# Minibinder mutants against a CinA C-terminal domain-containing protein

The target was a CinA C-terminal domain-containing protein from Gammaproteobacteria.

Target sequence: MWRNTVETDSELVRVLGDLLVERGIRITTAESCTGGWIAKLLTDLPGSSAWFSHGFVTYSNAAKQEMLGVPAEVFARFGAVSSECVRAMAEGALRFAANGLAIAVSGIAGPDGGTLDKPVGTVWFALSGAGGSTVTKRCQLPGDREAVRHAAARIALQMAIDRVREAAS

Starting binder sequence: MKIYYTKRDGNEYEIRVEKLGDGRWEAIITRIREADQPDKRIENPPEITIQAVGIPSPEAILKIAKADIQ

The two are predicted to dock like this:
Amino acid sequence: MWRNTVETDSELVRVLGDLLVERGIRITTAESCTGGWIAKLLTDLPGSSAWFSHGFVTYSNAAKQEMLGVPAEVFARFGAVSSECVRAMAEGALRFAANGLAIAVSGIAGPDGGTLDKPVGTVWFALSGAGGSTVTKRCQLPGDREAVRHAAARIALQMAIDRVREAAS
Amino acid sequence: MKIYYTKRDGNEYEIRVEKLGDGRWEAIITRIREADQPDKRIENPPEITIQAVGIPSPEAILKIAKADIQ
């Protein structure tokens, strides 16, 4: 990634948590390929109920549909790893946290599951809420399954930090 | 489609901005030259794609893209 940060995972969460508390909002997560790692990071620090209330781990298409309201057409037309899917995931999660912030992640951590159009390491993110437009982002993340999942979790936290900082300025 | 160029820490970036058929704006960011090799374009650079809904102009998504480069 072009943005190179030296912060540890805990330092990222402390920055984000402080920003969210200052704004009086909480973050909600909608995870797929990260398997709950974003929620785990958000809750590693004491006092995390101040910035985190709940999250979703929707590992199957059926779970994304049933829990987050992702339309079945999205899977057929664009797939689960797509801008359209993560946008629907984030917007769906935000309905349970109407005045908050939602971050969604769906991707191909590998070692299998890649295609020519979406090779292993393809990860889509969505950020919705906190007074801004829904933004989606695709990255191609290097390394093995653990490296892809960890980098995705860190990028998700950074996207949330950037949104809350932008709203404060 | 519009193409913008910007530099950060001596690296050169290309940002391609387009409005999609469904009304979303898209920005595709690539690093096209490294600071230590200014005469050599990077071949097949990795892309970051950013999309946004409900924004008023290409300048708005360009701002988001530039912030992502930092």

All structures and binding changes described here were computed predictions rather than measurements.

## 1. Thr49Glu, Gln51Tyr and Val53Ile

The binder's Thr49, Gln51 and Val53 paired backbone to backbone with target Arg138, Thr136 and Thr134, respectively, and Gln51 also hydrogen-bonded to target Ser83. With these mutations, the modelled binder held the target far less firmly. No reliable pose emerged, perhaps because the larger side chains disturbed the strand pairing. The starting design remained the current lead.

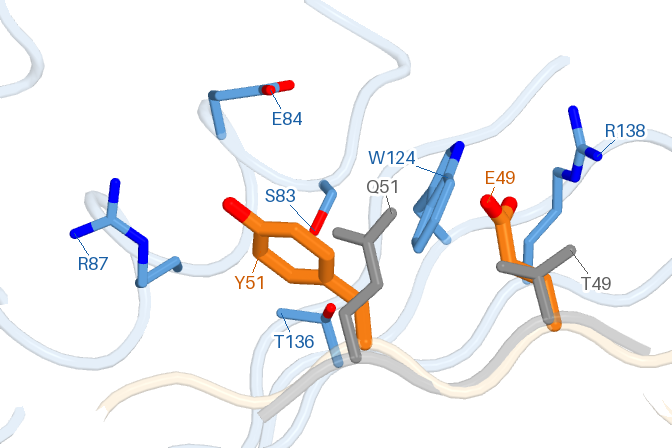
Gln51Tyr and Thr49Glu are overlaid on the starting pose near target Ser83, Trp124, Thr136 and Arg138, with old side chains gray, new ones orange and target residues blue. In every panel, a dashed line is a polar contact in that particular model; the discussion ignores those that don't recur across predictions.

## 2. Arg31Leu, Gln51Tyr and Asp68Phe

Binder Arg31 rested on target Trp2, Gln51 bonded to target Ser83 and Thr136, and Asp68 formed a salt bridge with target Lys137. The prediction was that these mutations greatly weakened binding. The mutant could not be placed with confidence. Removing the charge opposite Lys137 was one plausible cause, inseparable from the other changes.

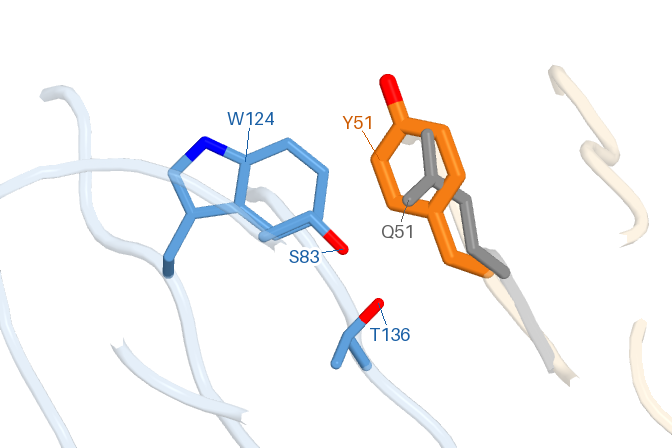
Gln51Tyr is overlaid on the starting pose beside target Ser83, Trp124 and Thr136.

## 3. Arg24Lys, Glu47Ser and Gln70Asn

Binder Arg24 hydrogen-bonded to target Ser83 and paired with target Glu84. Glu47 grazed target Arg138, while Gln70 packed against and bonded to target Arg3. This mutant was expected to bind far less tightly. Its contacts were uncertain, but the shorter side chains may have failed to reach their partners.

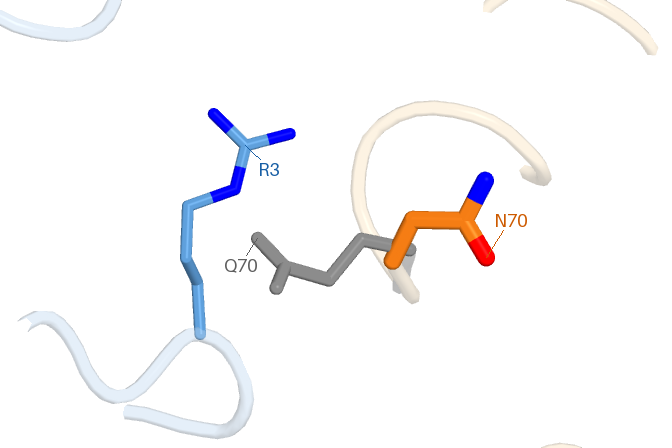
Gln70Asn is overlaid on the starting pose beside target Arg3.

## 4. Ile48Ser and Gly54Leu

The binder's Ile48 lay against target Trp2 and Lys137, and its loop residue Gly54 brushed target Ser133. With both replaced, the binder's predicted hold was much looser. No dependable complex was obtained. Serine probably removed useful hydrophobic packing, although leucine could also have strained a loop suited to glycine.

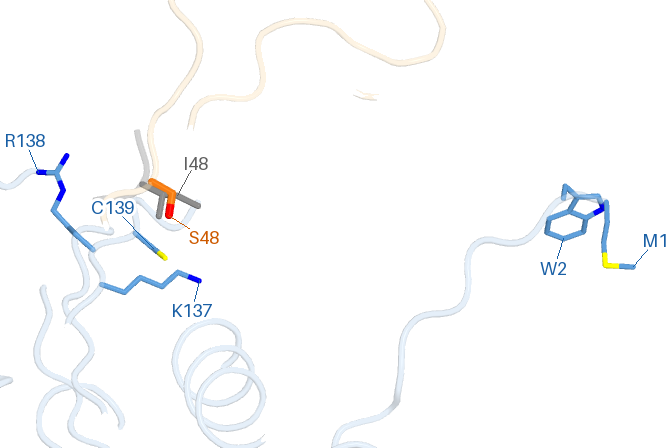
Ile48Ser is shown with target Met1, Trp2, Lys137, Arg138 and Cys139.

## 5. Thr30Arg, Thr49Val and Asp68Glu

Binder Thr30 had no consistent partner, Thr49 touched target Trp124 while pairing with the backbone of target Arg138, and Asp68 was salt-bridged to target Lys137. These mutations were predicted to strengthen binding, and the mutant became the current lead.

Val49 kept the backbone bond and packed against Arg138, which gained a salt bridge from binder Glu47. Glu68 retained the Lys137 bridge despite lying near the target's acidic Asp162, and Arg30 skimmed target Trp2. Valine's preference for strands and glutamate's longer reach may have helped, but no mutation was tested alone.

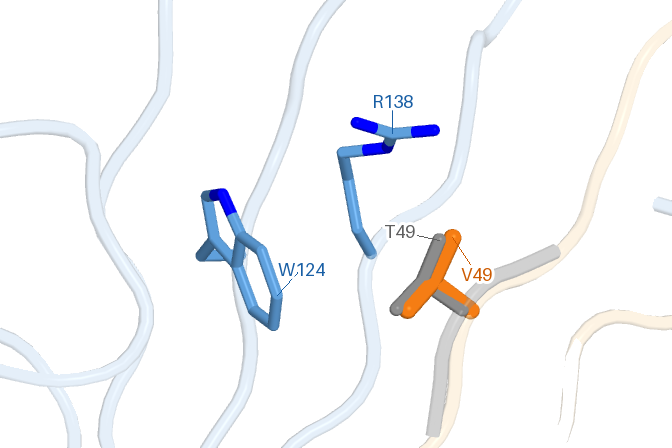
Thr49Val is shown with target Trp124 and Arg138.

## 6. Val49Gln and Gly54Tyr

In the current lead, Val49 packed and paired with target Arg138, and Gly54 made a backbone hydrogen bond to target Ser133. With these mutations, the binder was expected to bind less tightly.

Gln49 kept the pairing, added a hydrogen bond to Arg138 and touched target Trp124. However, Tyr54 only brushed Ser133, and binder Arg31 came off target Trp2. These losses apparently outweighed the new contacts.

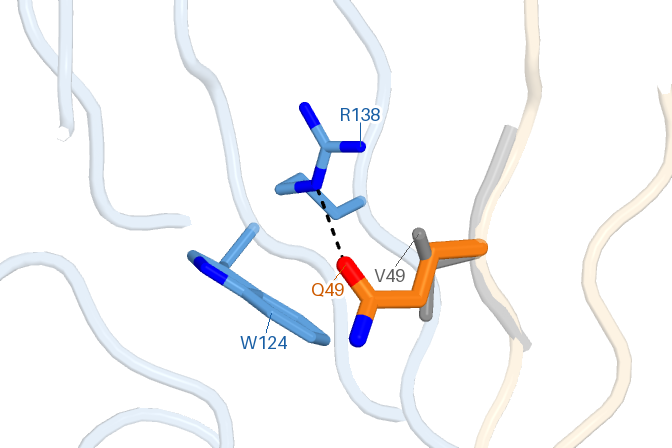
Val49Gln is shown with target Trp124 and Arg138.

## 7. Val49Ala, Ile50Val and Glu68Leu

Binder Val49 lay against target Arg138, while Ile50 and Glu68 both packed against target Lys137, the glutamate also pairing with its charge. In the prediction, this mutant held the target far less firmly. It had no trustworthy pose. Trimming the strand's side chains while removing the acid probably cost both packing and electrostatic attraction.

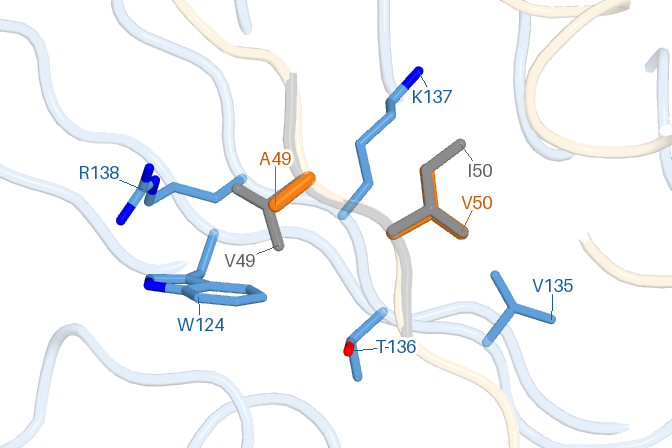
Val49Ala and Ile50Val are overlaid on the lead's pose near target Trp124, Val135, Lys137 and Arg138.

## 8. Gln51Arg and Ala52Gly

Binder Gln51 hydrogen-bonded to target Ser83 and the backbone of target Thr136, and Ala52 lightly touched target Thr134 and Val135. The computed effect was a large weakening of binding.

Arg51 kept the backbone pairing and leaned on target Trp124 but lost Ser83, while Gly52 retained only faint contacts. The missing hydrogen bond, or glycine's flexibility within a strand, could have been responsible.

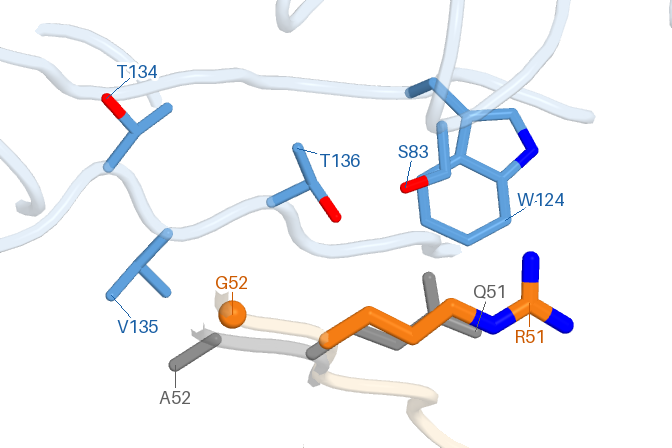
Gln51Arg and Ala52Gly are shown with target Ser83, Trp124, Thr134, Val135 and Thr136.

## 9. Arg31Asn and Gln51Glu

The current lead's Arg31 packed against target Trp2, and its Gln51 bonded to target Ser83 and Thr136. With these mutations, much weaker binding was expected.

Glu51 preserved those bonds and added a salt bridge to target Arg87, whereas Asn31 made no lasting contact. Lost packing on Trp2 seemed the likelier cause, although bringing a charge into the interface may also have carried a cost.

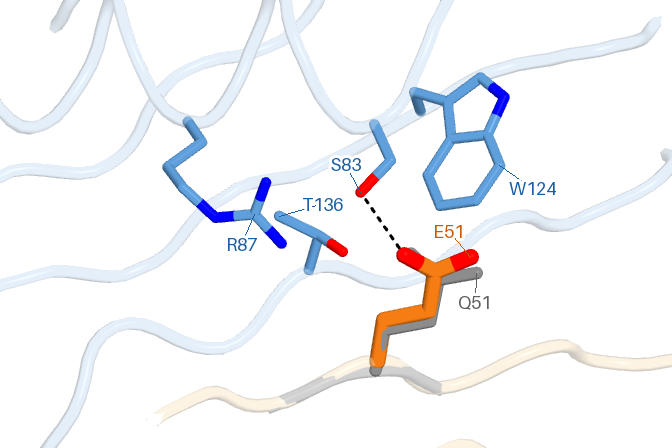
Gln51Glu is shown with target Ser83, Arg87, Trp124 and Thr136.

## 10. Ile29Leu and Arg30Tyr

Binder Ile29 sat against target Trp2, which Arg30 only skimmed. With the pair mutated, the modelled binder held on far less firmly.

Neither new residue stayed in contact with the target. Elsewhere, binder Gln51 gained a backbone bond to target Thr136 and binder Ala52 packed against target Val135, without compensating. This suggested that the fit around Trp2 depended on shape as well as hydrophobicity.

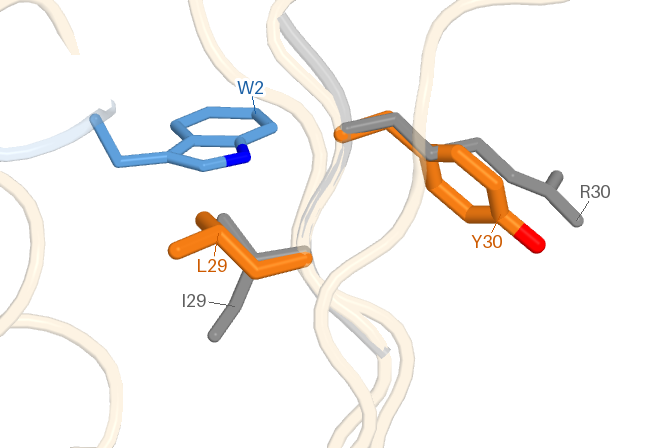
Ile29Leu and Arg30Tyr are shown with target Trp2.

## 11. Ile28Thr, Arg31Pro and Ile55Val

Binder Ile28 had no regular target contact, Arg31 rested on target Trp2, and Ile55 grazed target Ser133. Together the mutations were predicted to weaken binding greatly.

Thr28 and Val55 behaved like their predecessors, but Pro31 left Trp2 and binder Gly54 lost its bond to Ser133. Proline lacks a backbone amide hydrogen, so it may also have distorted its strand.

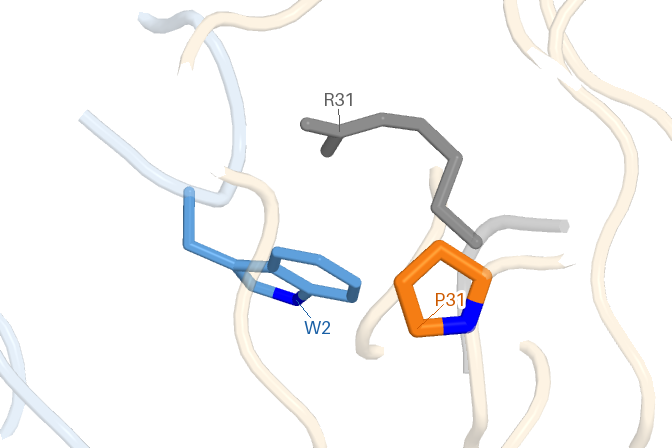
Arg31Pro is shown with target Trp2.

## 12. Arg31Trp, Gln51Ser and Ala52Leu

Binder Arg31 contacted target Trp2, Gln51 bonded to target Ser83 and Thr136, and Ala52 brushed target Thr134 and Val135. The mutant was expected to bind far less tightly. Its placement was too uncertain for contacts to explain the result, though serine may have been too short to reach Ser83.

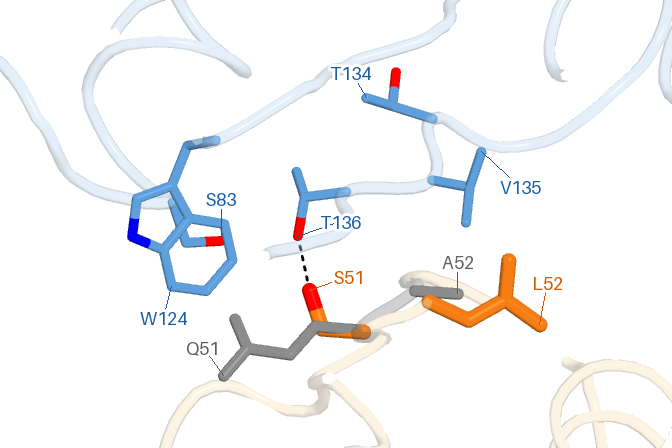
Gln51Ser and Ala52Leu are shown with target Ser83, Trp124, Thr134, Val135 and Thr136.

## 13. Arg24Ile, Arg31Leu and Glu68Tyr

The binder's Arg24 and Glu68 formed salt bridges with target Glu84 and Lys137, respectively, and its Arg31 lay on target Trp2. With these mutations, the predicted grip was much weaker. No convincing pose was found. The uncharged replacements could sustain neither bridge, which probably contributed.

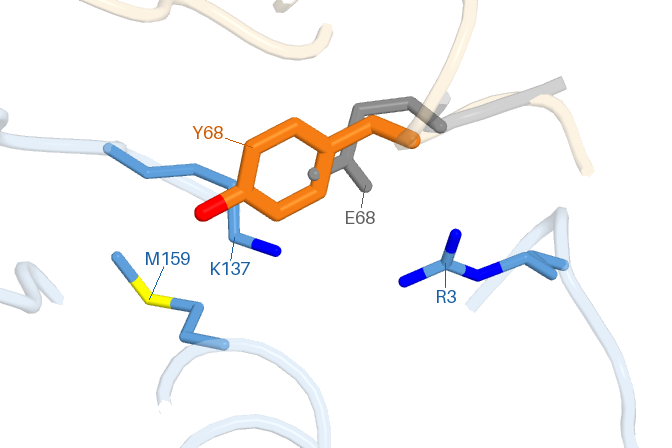
Glu68Tyr is overlaid on the lead's pose near target Arg3, Lys137 and Met159.

## 14. Arg31Pro and Glu68Gln

Binder Arg31 packed against target Trp2, and Glu68 paired with the charge of target Lys137. The prediction was a large loss of binding strength.

Gln68 still touched Lys137, but a hydrogen bond replaced the salt bridge. Pro31 contacted target Met1 instead of Trp2, which also lost binder Tyr13 and Ile29. Both changes likely hurt, despite new packing between binder Ala52 and target Val135.

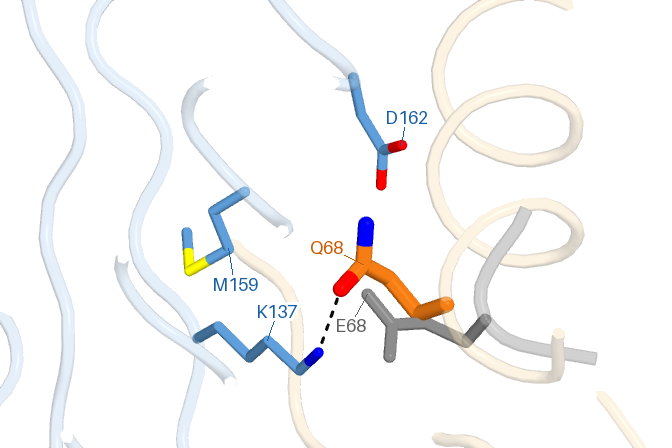
Glu68Gln is shown with target Lys137, Met159 and Asp162.

## 15. Val49Ile and Glu68Lys

Binder Val49 packed and paired with target Arg138, and Glu68 was bridged to target Lys137. With these mutations, the binder was expected to bind much less tightly. The complex was poorly defined. Repulsion between the new lysine and Lys137 seemed a likelier cause than isoleucine's small gain in size.

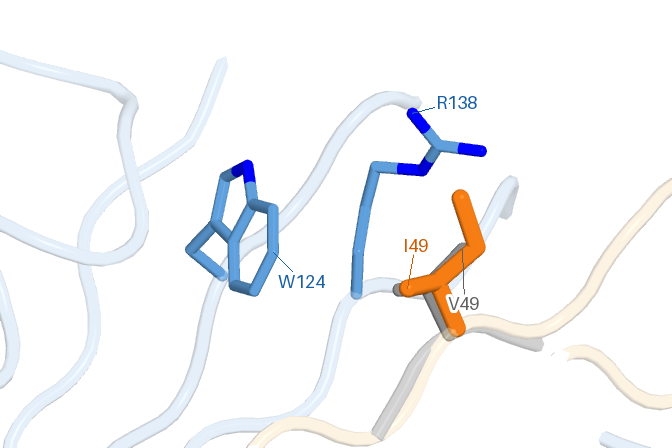
Val49Ile is overlaid on the lead's pose beside target Trp124 and Arg138.

## 16. Pro46Val and Glu68Phe

The binder's loop residue Pro46 rested on target Trp2, while Glu68 engaged target Lys137. As modelled, this mutant held the target far less firmly. Its contacts could not be assigned reliably. Valine may have loosened the loop beside Trp2, and phenylalanine offered the lysine no opposite charge.

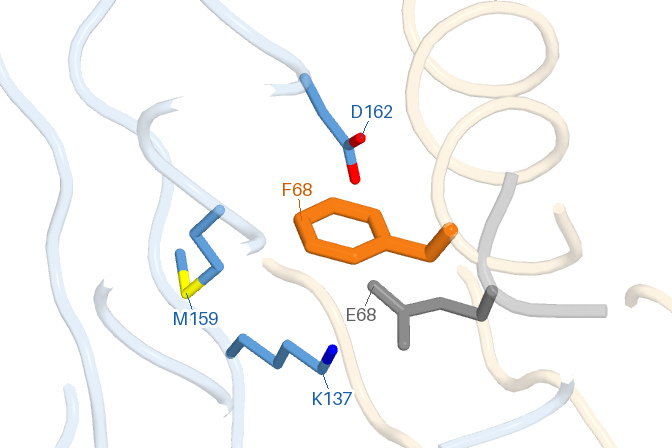
Glu68Phe is shown with target Lys137, Met159 and Asp162.

## 17. Ile50Leu and Ala52Met

Binder Ile50 packed against target Lys137, whereas the small Ala52 scarcely reached target Thr134 and Val135. The mutations were predicted to strengthen binding, and both were carried into the current lead.

Leu50 stayed on Lys137, and Met52 packed against target Ser133 and Val135. Binder Lys63 gained contact with target Glu166, although binder Val53 and Gly54 lost their backbone bonds to Ser133. Flexible methionine plausibly filled space that alanine had left open, but its effect was not separated from that of Leu50.

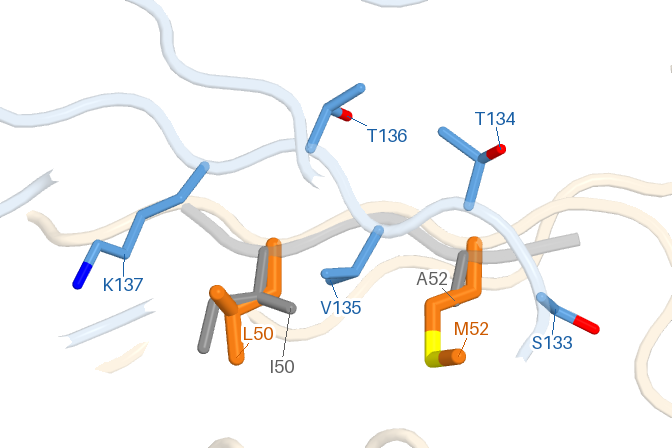
Ile50Leu and Ala52Met are shown with the target stretch from Ser133 to Lys137.

## 18. Val49Asp, Leu50Glu and Glu68Met

In the current lead, Val49 lay against target Trp124 and Arg138, while Leu50 and Glu68 met target Lys137. This mutant was expected to bind far less tightly. No credible pose emerged. Although acids might seem suited to these basic neighbours, they probably spoiled the strand's nonpolar packing, while methionine removed an existing salt bridge.

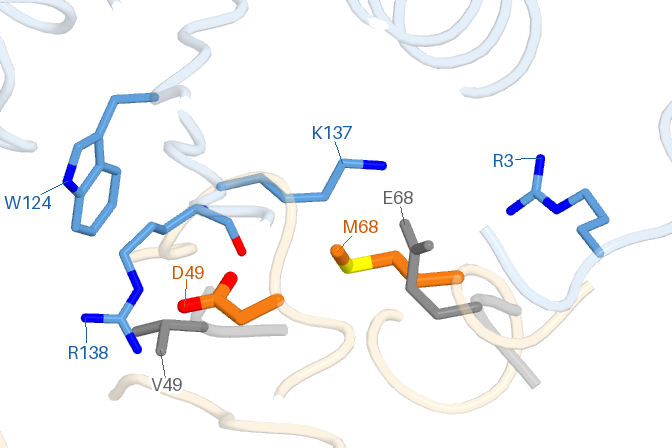
Val49Asp and Glu68Met are overlaid on the lead's pose near target Arg3, Trp124, Lys137 and Arg138.

## 19. Glu47Arg and Glu68Ala

Binder Glu47 and Glu68 formed salt bridges with target Arg138 and Lys137, respectively. With both mutated, the binder's computed hold was far weaker. Its position was uncertain, but neither replacement could keep its bridge, and Arg47 may have repelled Arg138.

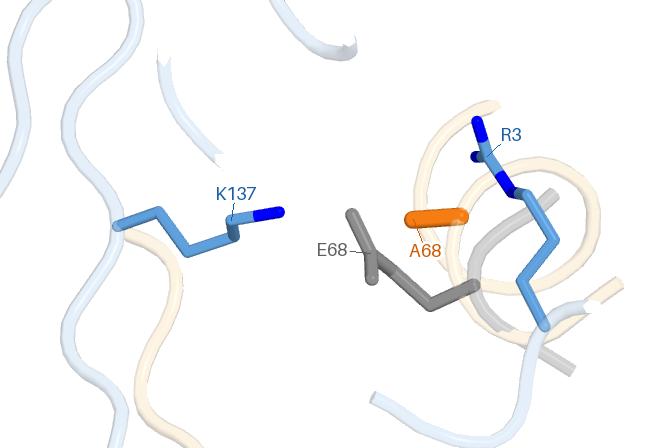
Glu68Ala is overlaid on the lead's pose beside target Arg3 and Lys137.

## The final design and what the predictions favored

Mutant 17 was the best design, carrying Thr30Arg, Thr49Val, Ile50Leu, Ala52Met and Asp68Glu. It was predicted to bind far more tightly than the starting binder, through a confidently modelled interface.

Final binder sequence: MKIYYTKRDGNEYEIRVEKLGDGRWEAIIRRIREADQPDKRIENPPEIVLQMVGIPSPEAILKIAKAEIQ

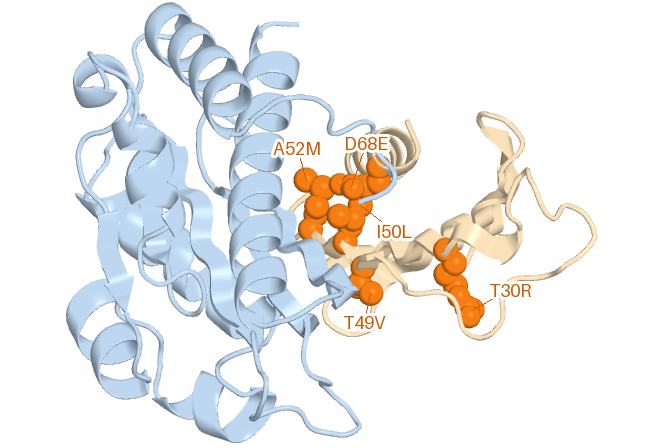
The whole final complex is shown with the target pale blue, the binder pale orange and the side chains that differ from the start as orange spheres.

The predictions favored a binder strand paired with the backbone of target Thr136 and Arg138. Its preferred side chains were mostly nonpolar: Ile48 against target Trp2 and Lys137, Val49 against target Trp124 and Arg138, Leu50 against Lys137, and Met52 against target Ser133 and Val135. The polar exception, Gln51, hydrogen-bonded to target Ser83.

Around that strand, they favored binder Tyr13, Ile29 and Arg31 covering target Trp2, and acids at binder positions 47 and 68 facing target Arg138 and Lys137. The binder's basic Arg24 and Lys63 complemented target Glu84 and Glu166.

Because mutations always came in groups, these preferences remained inferences. Still, every mutant that lacked an acid at position 68, or replaced Arg31 or Gln51, was predicted to bind much more weakly. The predictions also argued against uncovering Trp2, putting proline or glycine into the binder's contacting strands, and making positions 48 to 50 small or acidic.